Side-chain changes in an antibody Fv against a Streptomyces cupin

The target is a cupin from Streptomyces: MDAKPVNLTEALASFDDVYSPRIVARMNDYDVRIAHTAGEHVWHVHEDTDEFFLVLDGRFDVALRAADGTESTVELHKGDTFVVPKGVEHKPSSPGGSILMFEPSGTKSTGDRHDGDIPDHVDSTTGHALS

The starting Fv, with VH and VL each numbered sequentially: VH: EVQLVQSGAEVKKPGESLKISCKGSGYSSNGARLGWVRQMPGKGLEWMGIIIIAVNIKRYSPSFQGQVTISADKSITTAYLQWSSLKASDTAMYYCARSPGGLLHLYAHWGQGTLVTVSS VL: DIVMTQTPLSSPVTLGQPASISCRSSQSLLDGLGITDLYWLQQRPGQPPRLLIYELSNRLSGVPDRFSGSGAGTDFTLKISRVEAEDVGVYYCMQGDEEPPTFGGGTKVEIK

Modelled complex:
Amino acid sequence: MDAKPVNLTEALASFDDVYSPRIVARMNDYDVRIAHTAGEHVWHVHEDTDEFFLVLDGRFDVALRAADGTESTVELHKGDTFVVPKGVEHKPSSPGGSILMFEPSGTKSTGDRHDGDIPDHVDSTTGHALS
Amino acid sequence: EVQLVQSGAEVKKPGESLKISCKGSGYSSNGARLGWVRQMPGKGLEWMGIIIIAVNIKRYSPSFQGQVTISADKSITTAYLQWSSLKASDTAMYYCARSPGGLLHLYAHWGQGTLVTVSS
Amino acid sequence: DIVMTQTPLSSPVTLGQPASISCRSSQSLLDGLGITDLYWLQQRPGQPPRLLIYELSNRLSGVPDRFSGSGAGTDFTLKISRVEAEDVGVYYCMQGDEEPPTFGGGTKVEIK
């Protein structure tokens, strides 16, 4: 067993890109991912999977779209957790910060489908190894 | 290695405009989170604001909101601090500092400082 | 804004002897993750500030182990176990719990 603890402050400091998740651990068929957040993500949905968030630094806002098109926003602060249920359209945004995510391995950061063009600062990925 | 190189010292008169720079190297412009810190002569440190260059998000200390403008040029990994009309009370040393990754206030890297002198 | 109060203003110390610098915040710096967002910086004469300690007690890489940070809640201490000539300068505490981040007034360490 060569597994070592991962310190999240050190892991976050090891990469710079915004909205470009790094995989810090795997548990069963799930990834534990971390990412820097700043600016607007894209409206997207995961049809078959829930998405767990934990705010590690700063603030993280999640806009949600109800089935009738009504929009609301959940404001998350450092230490807060939140689950976006499967099938719920959402758009993350942040004035700056970092998050931890827990979701099935292979989940794409821009969802099963998304609205419009992917912003230049958003990395459409299934996760990167922590270098 | 991460480096922050600031523009040279400035001697100005009240009412003049000024733009000073902080050029970063050793990291991508997508990861640039730069704070500005003022140190008045013989005094301590004051946080002025931060810019997240990748997304052009700026926040200011309430004490400096409306007094200065923070901006950036992502293509050359450079942040700027500017005044439209300098006052004698703006005489100070100005530092830029970088917080790595999404860590907003872990200022691990500092520029050499830019001395601004404003006198009649 | 969180007010940071440092004592003493000046700390003359004999070479090889310890120094202790206190910092007090106007409110707890313990965040929602149980991390204390307290930082220590060193400013040597004529130089920019240098980060020594982050998140209460963690030394930045390259910082000698004679520097240690401790505390809880609103009361914090930086210790230098054996002061060396290169330790002369002004030391600042900083909180990063709420914007704006704020600094203590500084403590000048000097050799007597």
């Amino acid at each position: 067993m060569d597994a070592k603890p991962v310190n999240l402050t050190e892991a976050l400091a090891s990469f710079d890109d915004v909205y470009s998740p790094r995989i810090v651990a795997r548990m069963n068929d799930y990834d534990v991912r971390i990412a820097h957040t700043a600016g607007e993500h894209v409206w997207h949905v995961h049809e078959d999977t829930d998405e767990f968030f934990l705010v590690l630094d700063g603030r993280f806002d999640v806009a949600l779209r109800a089935a009738d098109g009504t929009e609301s926003t959940v404001e998350l602060h450092k230490g807060d957790t939140f689950v976006v249920p499967k099938g719920v359209e959402h758009k993350p945004s942040s004035p700056g910060g970092s998050i931890l995510m827990f979701e099935p391995s292979g989940t794409k950061s821009t969802g099963d489908r998304h609205d419009g063009d992917i912003p230049d600062h958003v990395d459409s990925t299934t996760g990167h190894a922590l270098s | 290695e991460v480096q922050l190189v600031q523009s040279g010292a400035e001697v100005k008169k009240p009412g003049e405009s000024l733009k000073i720079s902080c050029k970063g190297s050793g990291y991508s412009s997508n990861g640039a989170r730069l704070g500005w810190v003022r140190q008045m002569p013989g005094k301590g440190l004051e946080w002025m604001g931060i810019i997240i260059i990748a997304v052009n998000i700026k926040r200011y200390s309430p004490s400096f909101q409306g007094q200065v403008t923070i901006s950036a040029d992502k293509s050359i990994t450079t942040a700027y601090l500017q005044w439209s009309s300098l006052k004698a009370s703006d005489t100070a040393m100005y530092y830029c500092a970088r917080s790595p990754g999404g860590l907003l206030h872990l200022y691990a890297h500092w520029g050499q400082g830019t001395l601004v002198t404003v006198s009649s | 804004d969180i007010v940071m109060t440092q004592t003493p203003l000046s700390s003359p110390v004999t070479l090889g002897q310890p120094a202790s610098i206190s910092c007090r915040s106007s409110q707890s710096l313990l965040d929602g993750l149980g991390i204390t967002d307290l930082y220590w910086l060193q400013q040597r004469p004529g130089q920019p500030p240098r980060l020594l300690i982050y998140e209460l007690s963690n030394r930045l890489s390259g910082v000698p182990d004679r520097f240690s940070g401790s505390g809880a809640g609103t009361d914090f201490t930086l210790k230098i176990s054996r002061v060396e000539a290169e330790d002369v300068g002004v030391y600042y505490c900083m909180q990063g719990d709420e914007e704006p981040p704020t600094f203590g007034g500084g403590t000048k360490v000097e050799i007597k």

All structures and shifts in binding described here are computed from modelled complexes, and none is measured.

The first variant makes the change VH I57M in CDR-H2, and it scores level with the starting design. Isoleucine rests against target P95, and methionine does the same, while the VH S28 backbone picks up a hydrogen bond to target D16. The proline ring seems to accept either a branched or a flexible nonpolar partner. The starting design remains the current lead.

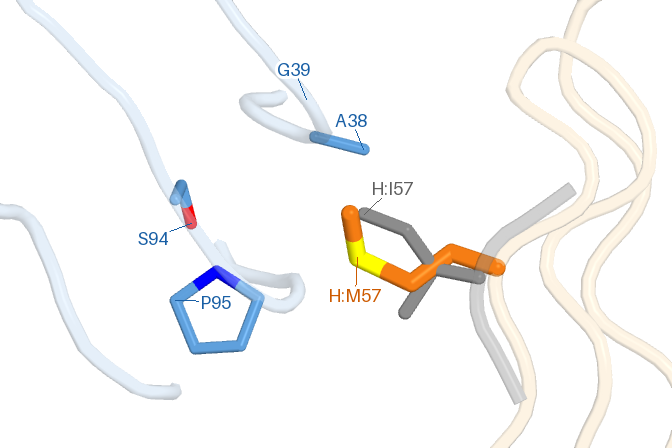
VH I57M beside target A38, G39, S94 and P95, with the old side chain in gray, the new one in orange and target residues in blue. Dashes in these pictures mark polar contacts in a single prediction; the description keeps to bonds found in a majority of the models.

Pairing VH R33W in CDR-H1 with VH P100A in CDR-H3 makes predicted affinity rise. The arginine only skims the target, whereas tryptophan lies against target V18, A38 and G96. These small, uncharged loop residues plausibly suit a broad aromatic ring better than a charged group. VH A100 keeps the proline's contact with target A13, and VH L103 now reaches target T9. The two contributions cannot be separated, and both changes pass into the current lead.

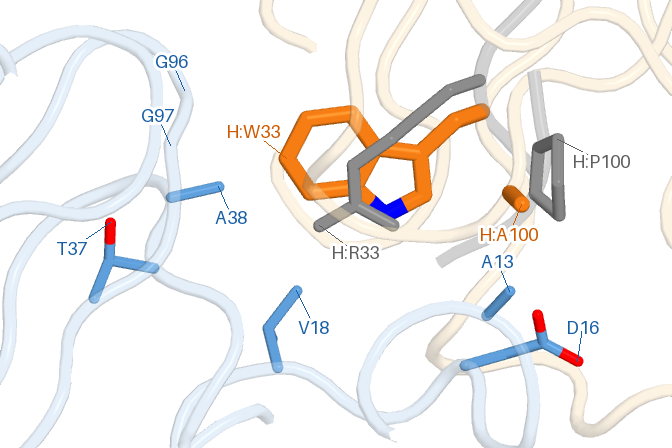
VH R33W and VH P100A with target A13, D16, V18, A38 and G96.

A variant with VL L33M in CDR-L1 and VL Y54H in the framework ranks lower than the current lead. Methionine still meets target K78 and G79 but trades target L56 for target L54. The smaller histidine gives up the tyrosine's packing against target T9. Elsewhere, hydrogen bonds from VH R59 to the target P95 backbone and from the VH G102 backbone to target H36 disappear. New contacts, including a hydrogen bond between VH H105 and target D57, apparently do not compensate. Neither change is kept.

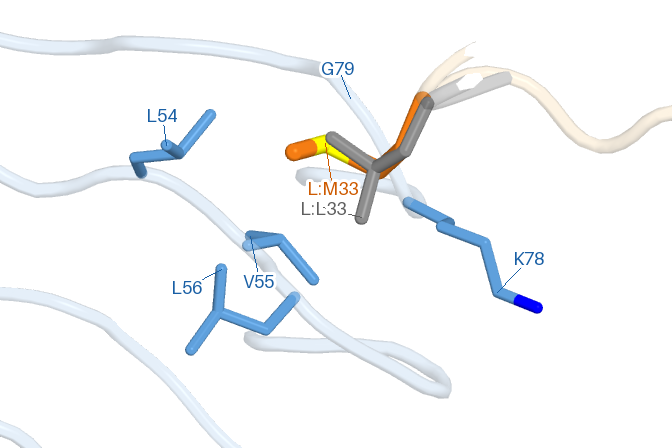
VL L33M among target L54, V55, L56, K78 and G79.

With VH W33K and the CDR-H2 change VH A54M, the Fv is predicted to bind worse. Methionine reaches target D120 and H121, making fuller contact than alanine does. Lysine, however, leaves the patch of target V18, A38 and G96 and only grazes target H36. CDR-H3 also loses contacts, including the VH G102 hydrogen bond. Arginine and lysine both fail to cover this patch, which suggests that it is a poor place for a flexible positive side chain. The current lead stands.

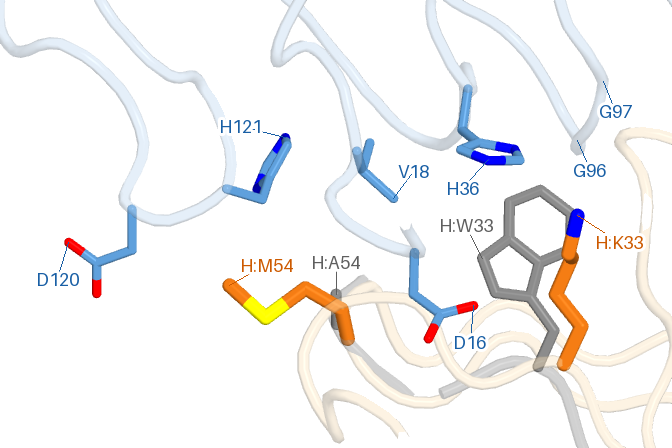
VH W33K and VH A54M with target V18, H36, G96, D120 and H121.

Combining VH Y27I in CDR-H1 with VH I52P in CDR-H2 gives a variant that scores far below the current lead. Either residue at VH 27 makes only marginal contact with target D16. At VH 52, isoleucine sits against target A38, while proline finds no lasting partner. Proline restricts the backbone and lacks an amide hydrogen, so it may disturb the neighbouring loops too. CDR-H1 gains backbone hydrogen bonds, but VH G102 loses its bond to target H36, and VH L103 moves from target T9 and L12 to target G58. Both changes are dropped.

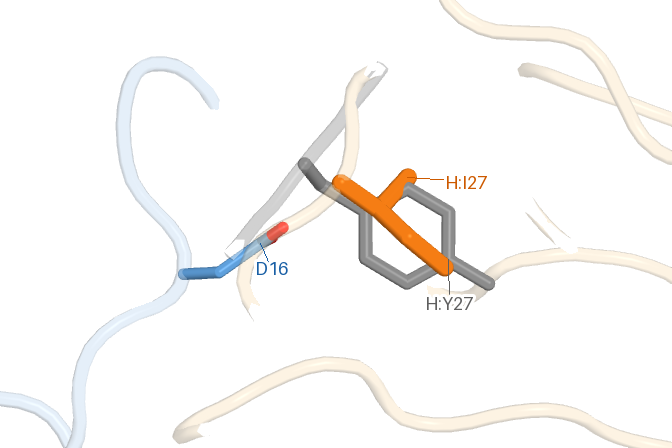
VH Y27I next to target D16.

The single change VH L103F in CDR-H3 leaves predicted affinity about where it is. Leucine lies along the target helix at T9, L12 and A13. Phenylalanine keeps target T9 and L12 but exchanges target A13 for packing and a backbone hydrogen bond at target D57. This looks like an even trade between two large hydrophobic residues, and the current lead retains leucine.

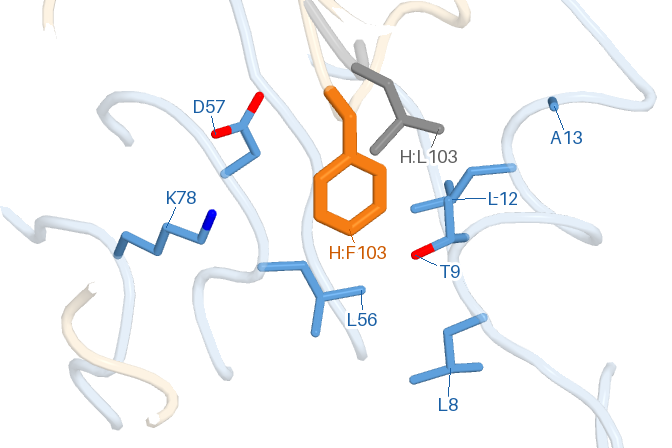
VH L103F with target T9, L12, A13 and D57.

Next come VH A32G in CDR-H1 and VH L106Y in CDR-H3, which together outperform the current lead in silico. Leucine hardly reaches target T9, whereas the longer tyrosine settles against target T9 and A13, about one helical turn apart. Glycine brushes target D16, where alanine has no stable contact. The ring may help by covering more of the helix, and glycine by freeing the backbone, but this variant isolates neither effect. Both changes are carried forward.

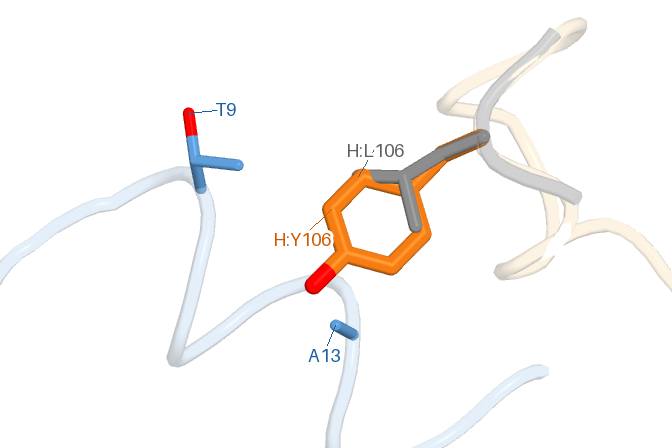
VH L106Y beside target T9 and A13.

When VH G102T in CDR-H3 is combined with VL Y54K, predicted affinity falls sharply. The glycine's backbone hydrogen bond to target H36 is gone, and threonine only grazes target D57. Lysine forms a salt bridge with target E10, replacing the tyrosine's hydrogen bond to that residue and its packing against target T9. VH W33 also loses contacts with target D16 and V18, as does VH L103 with target T9. A new charge pair need not make up for a poorer fit, and the variant is set aside.

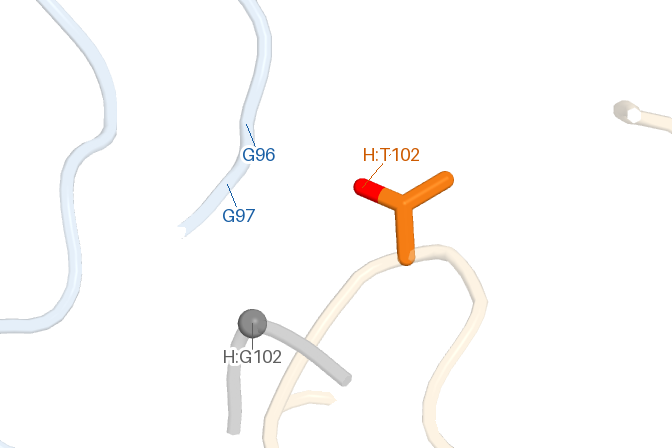
VH G102T near target G96 and G97, with the old binder superimposed on the new pose.

A variant carrying VH G102R and VL L33N ranks far lower than the current lead. Arginine lacks the hydrogen bond to target H36 and makes only glancing contacts. Asparagine hydrogen-bonds to the backbone of target V55 and L56, but gives up the leucine's nonpolar packing against target L56, K78 and G79. VH L103 also comes away from target T9 and L12. Crowding in CDR-H3 and lost packing in CDR-L1 could both contribute, and neither change is adopted.

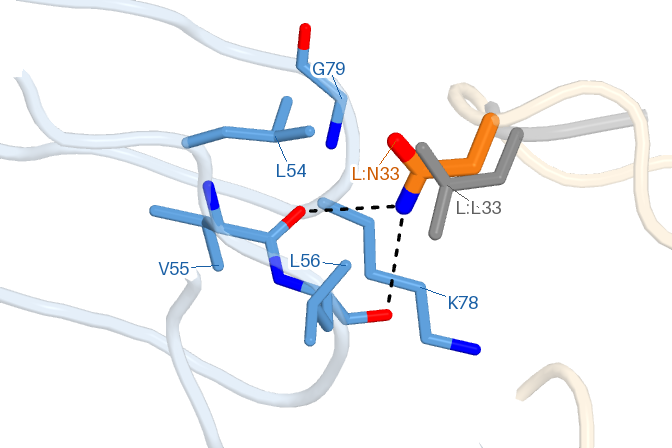
VL L33N with target L54, V55, L56, K78 and G79.

The pair VH A54S and VH G102N underperforms in silico. Serine, like alanine, stays at the fringe of target V18 and H121. Asparagine rests against target D57 instead of bonding to target H36. Its neighbours loosen as well: VH L103 loses target L12, and VH L104 loses target D57 and G96. Threonine, arginine and asparagine all forfeit the same hydrogen bond, which suggests that this loop needs glycine's small size or backbone freedom, although each comes with a second change. The current lead is unchanged.

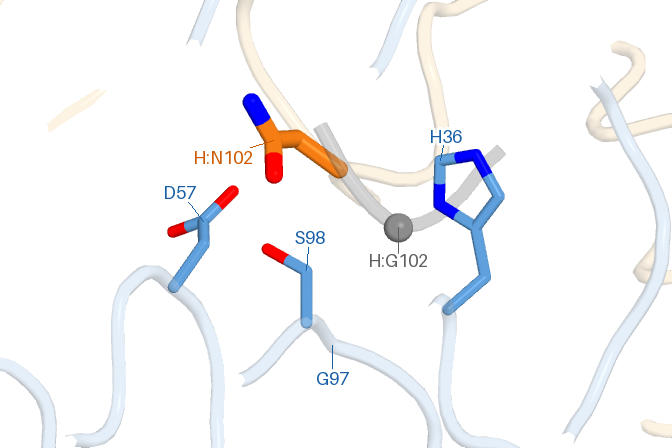
VH G102N with target H36, D57, G97 and S98.

VH H105F in CDR-H3 ranks about the same as the current lead. Neither ring holds a steady contact with the target. VH G101 and VH G102 gain backbone hydrogen bonds to target A13 and F15, respectively, while some packing against target T9, A13 and V18 is lost. These shifts may cancel out, and histidine stays.

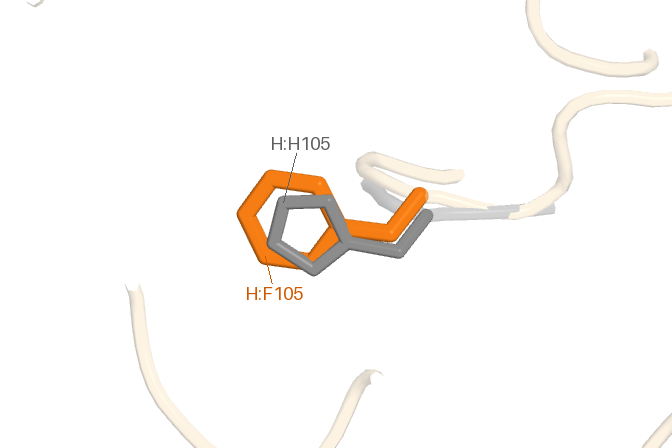
VH H105F, with no target residue near enough to be drawn.

The CDR-H1 change VH S29F scores below the current lead. The serine hydrogen-bonds to target D16, whereas phenylalanine has no hydroxyl and finds no stable contact. In CDR-H3, the bond to target H36 passes from VH G102 to VH G101, and VH L104 leaves target G96. A small polar residue probably suits this acidic target loop better than a bulky hydrophobic one, and serine is retained.

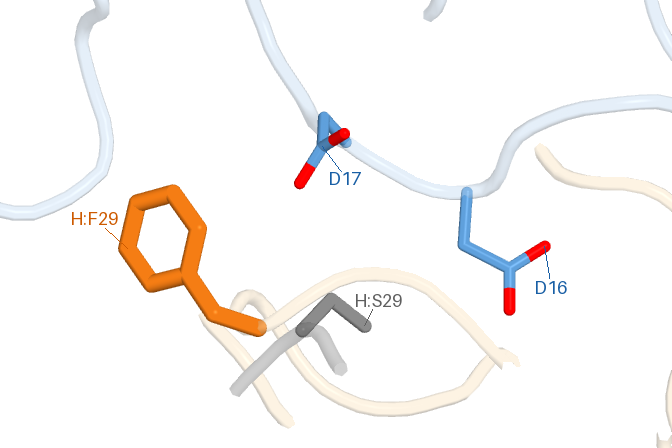
VH S29F beside target D16 and D17.

Making the reversal VH Y106L along with VL L56A in CDR-L2 has little effect on predicted affinity. Leucine again scarcely reaches target T9, and neither residue at VL 56 engages the target. VH W33 and VH L104 lose packing, while VH G101 and VH G102 gain backbone hydrogen bonds to target A13 and F15. Tyrosine thus seems dispensable in this setting, a reason not to credit it alone for the earlier gain. The current lead keeps VH Y106 and VL L56.

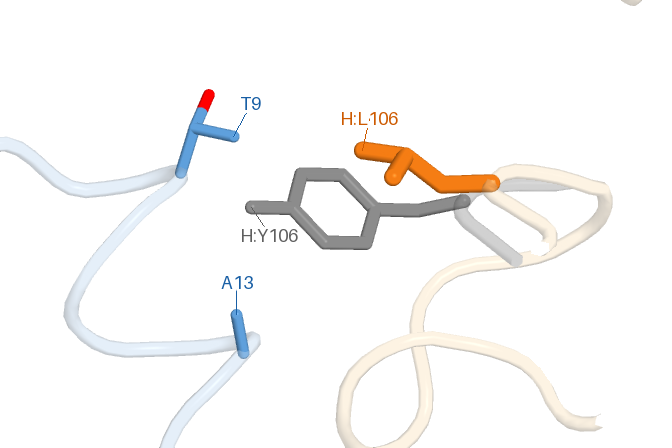
VH Y106L beside target T9 and A13.

With VH S99A in CDR-H3, the Fv is predicted to bind better. Neither serine nor alanine has a steady target contact, so direct contacts do not explain the gain. Nearby, VH G101 forms a backbone-to-backbone hydrogen bond with target A13, and VH Y106 slips off that residue. Removing the hydroxyl may favor a useful loop shape, though the same new bond also appears in variants that score level. This variant becomes the current lead.

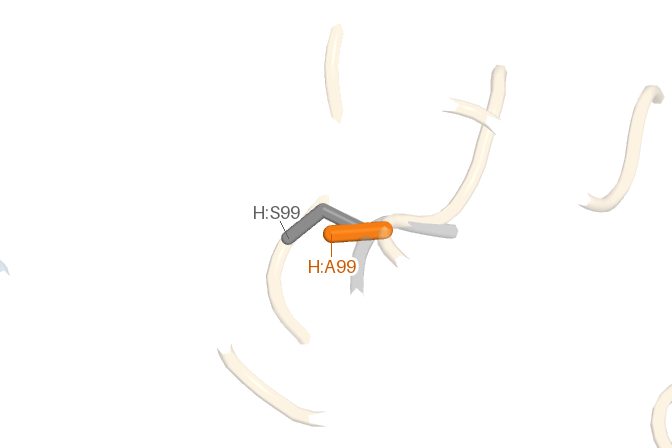
VH S99A, with no target residue close enough to show.

The best design overall carries VH A32G, R33W, S99A, P100A and L106Y, with VL unchanged. It ranks far higher than the starting design, and its interface is predicted with confidence.

Its sequence is: VH: EVQLVQSGAEVKKPGESLKISCKGSGYSSNGGWLGWVRQMPGKGLEWMGIIIIAVNIKRYSPSFQGQVTISADKSITTAYLQWSSLKASDTAMYYCARAAGGLLHYYAHWGQGTLVTVSS VL: DIVMTQTPLSSPVTLGQPASISCRSSQSLLDGLGITDLYWLQQRPGQPPRLLIYELSNRLSGVPDRFSGSGAGTDFTLKISRVEAEDVGVYYCMQGDEEPPTFGGGTKVEIK

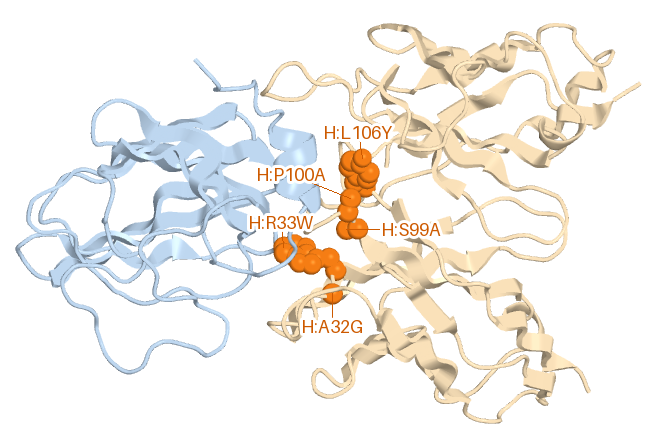
The whole final complex, with the target in pale blue, the binder in pale orange and side chains that differ from the start as orange spheres.

Against this target, the predictions favor nonpolar packing supported by backbone hydrogen bonds. Tryptophan at VH 33 covers target V18, H36, A38 and G96 and bonds to the target D16 backbone, while the aliphatic VH I52 and VH V55 add packing around target A38. The target helix from T9 to A13 takes a large hydrophobic residue at VH 103, either leucine or phenylalanine, with VH Y106 and VL Y54 also meeting target T9. In CDR-H3, alanine is favored over serine at VH 99 and glycine is favored at VH 102, as the loop backbone bonds to target A13, H36 and D57.

The favored design also keeps complementary polar partners, although most are never varied: VH R98 and CDR-H1 serines for the acidic loop around target D16, VH R59 for the target P95 backbone, and VL D31 and VL D37 for target K78, with VL L33 packed alongside.

The predictions argue against a positive side chain at VH 33, a bulky ring at VH 29, proline at VH 52, and replacing VH G102, VL L33 or VL Y54. Apart from VH 29, these warnings rest on paired changes. Every lower-ranking variant loses the hydrogen bond between VH G102 and target H36, so the predictions appear to favor changes that leave this part of CDR-H3 in place.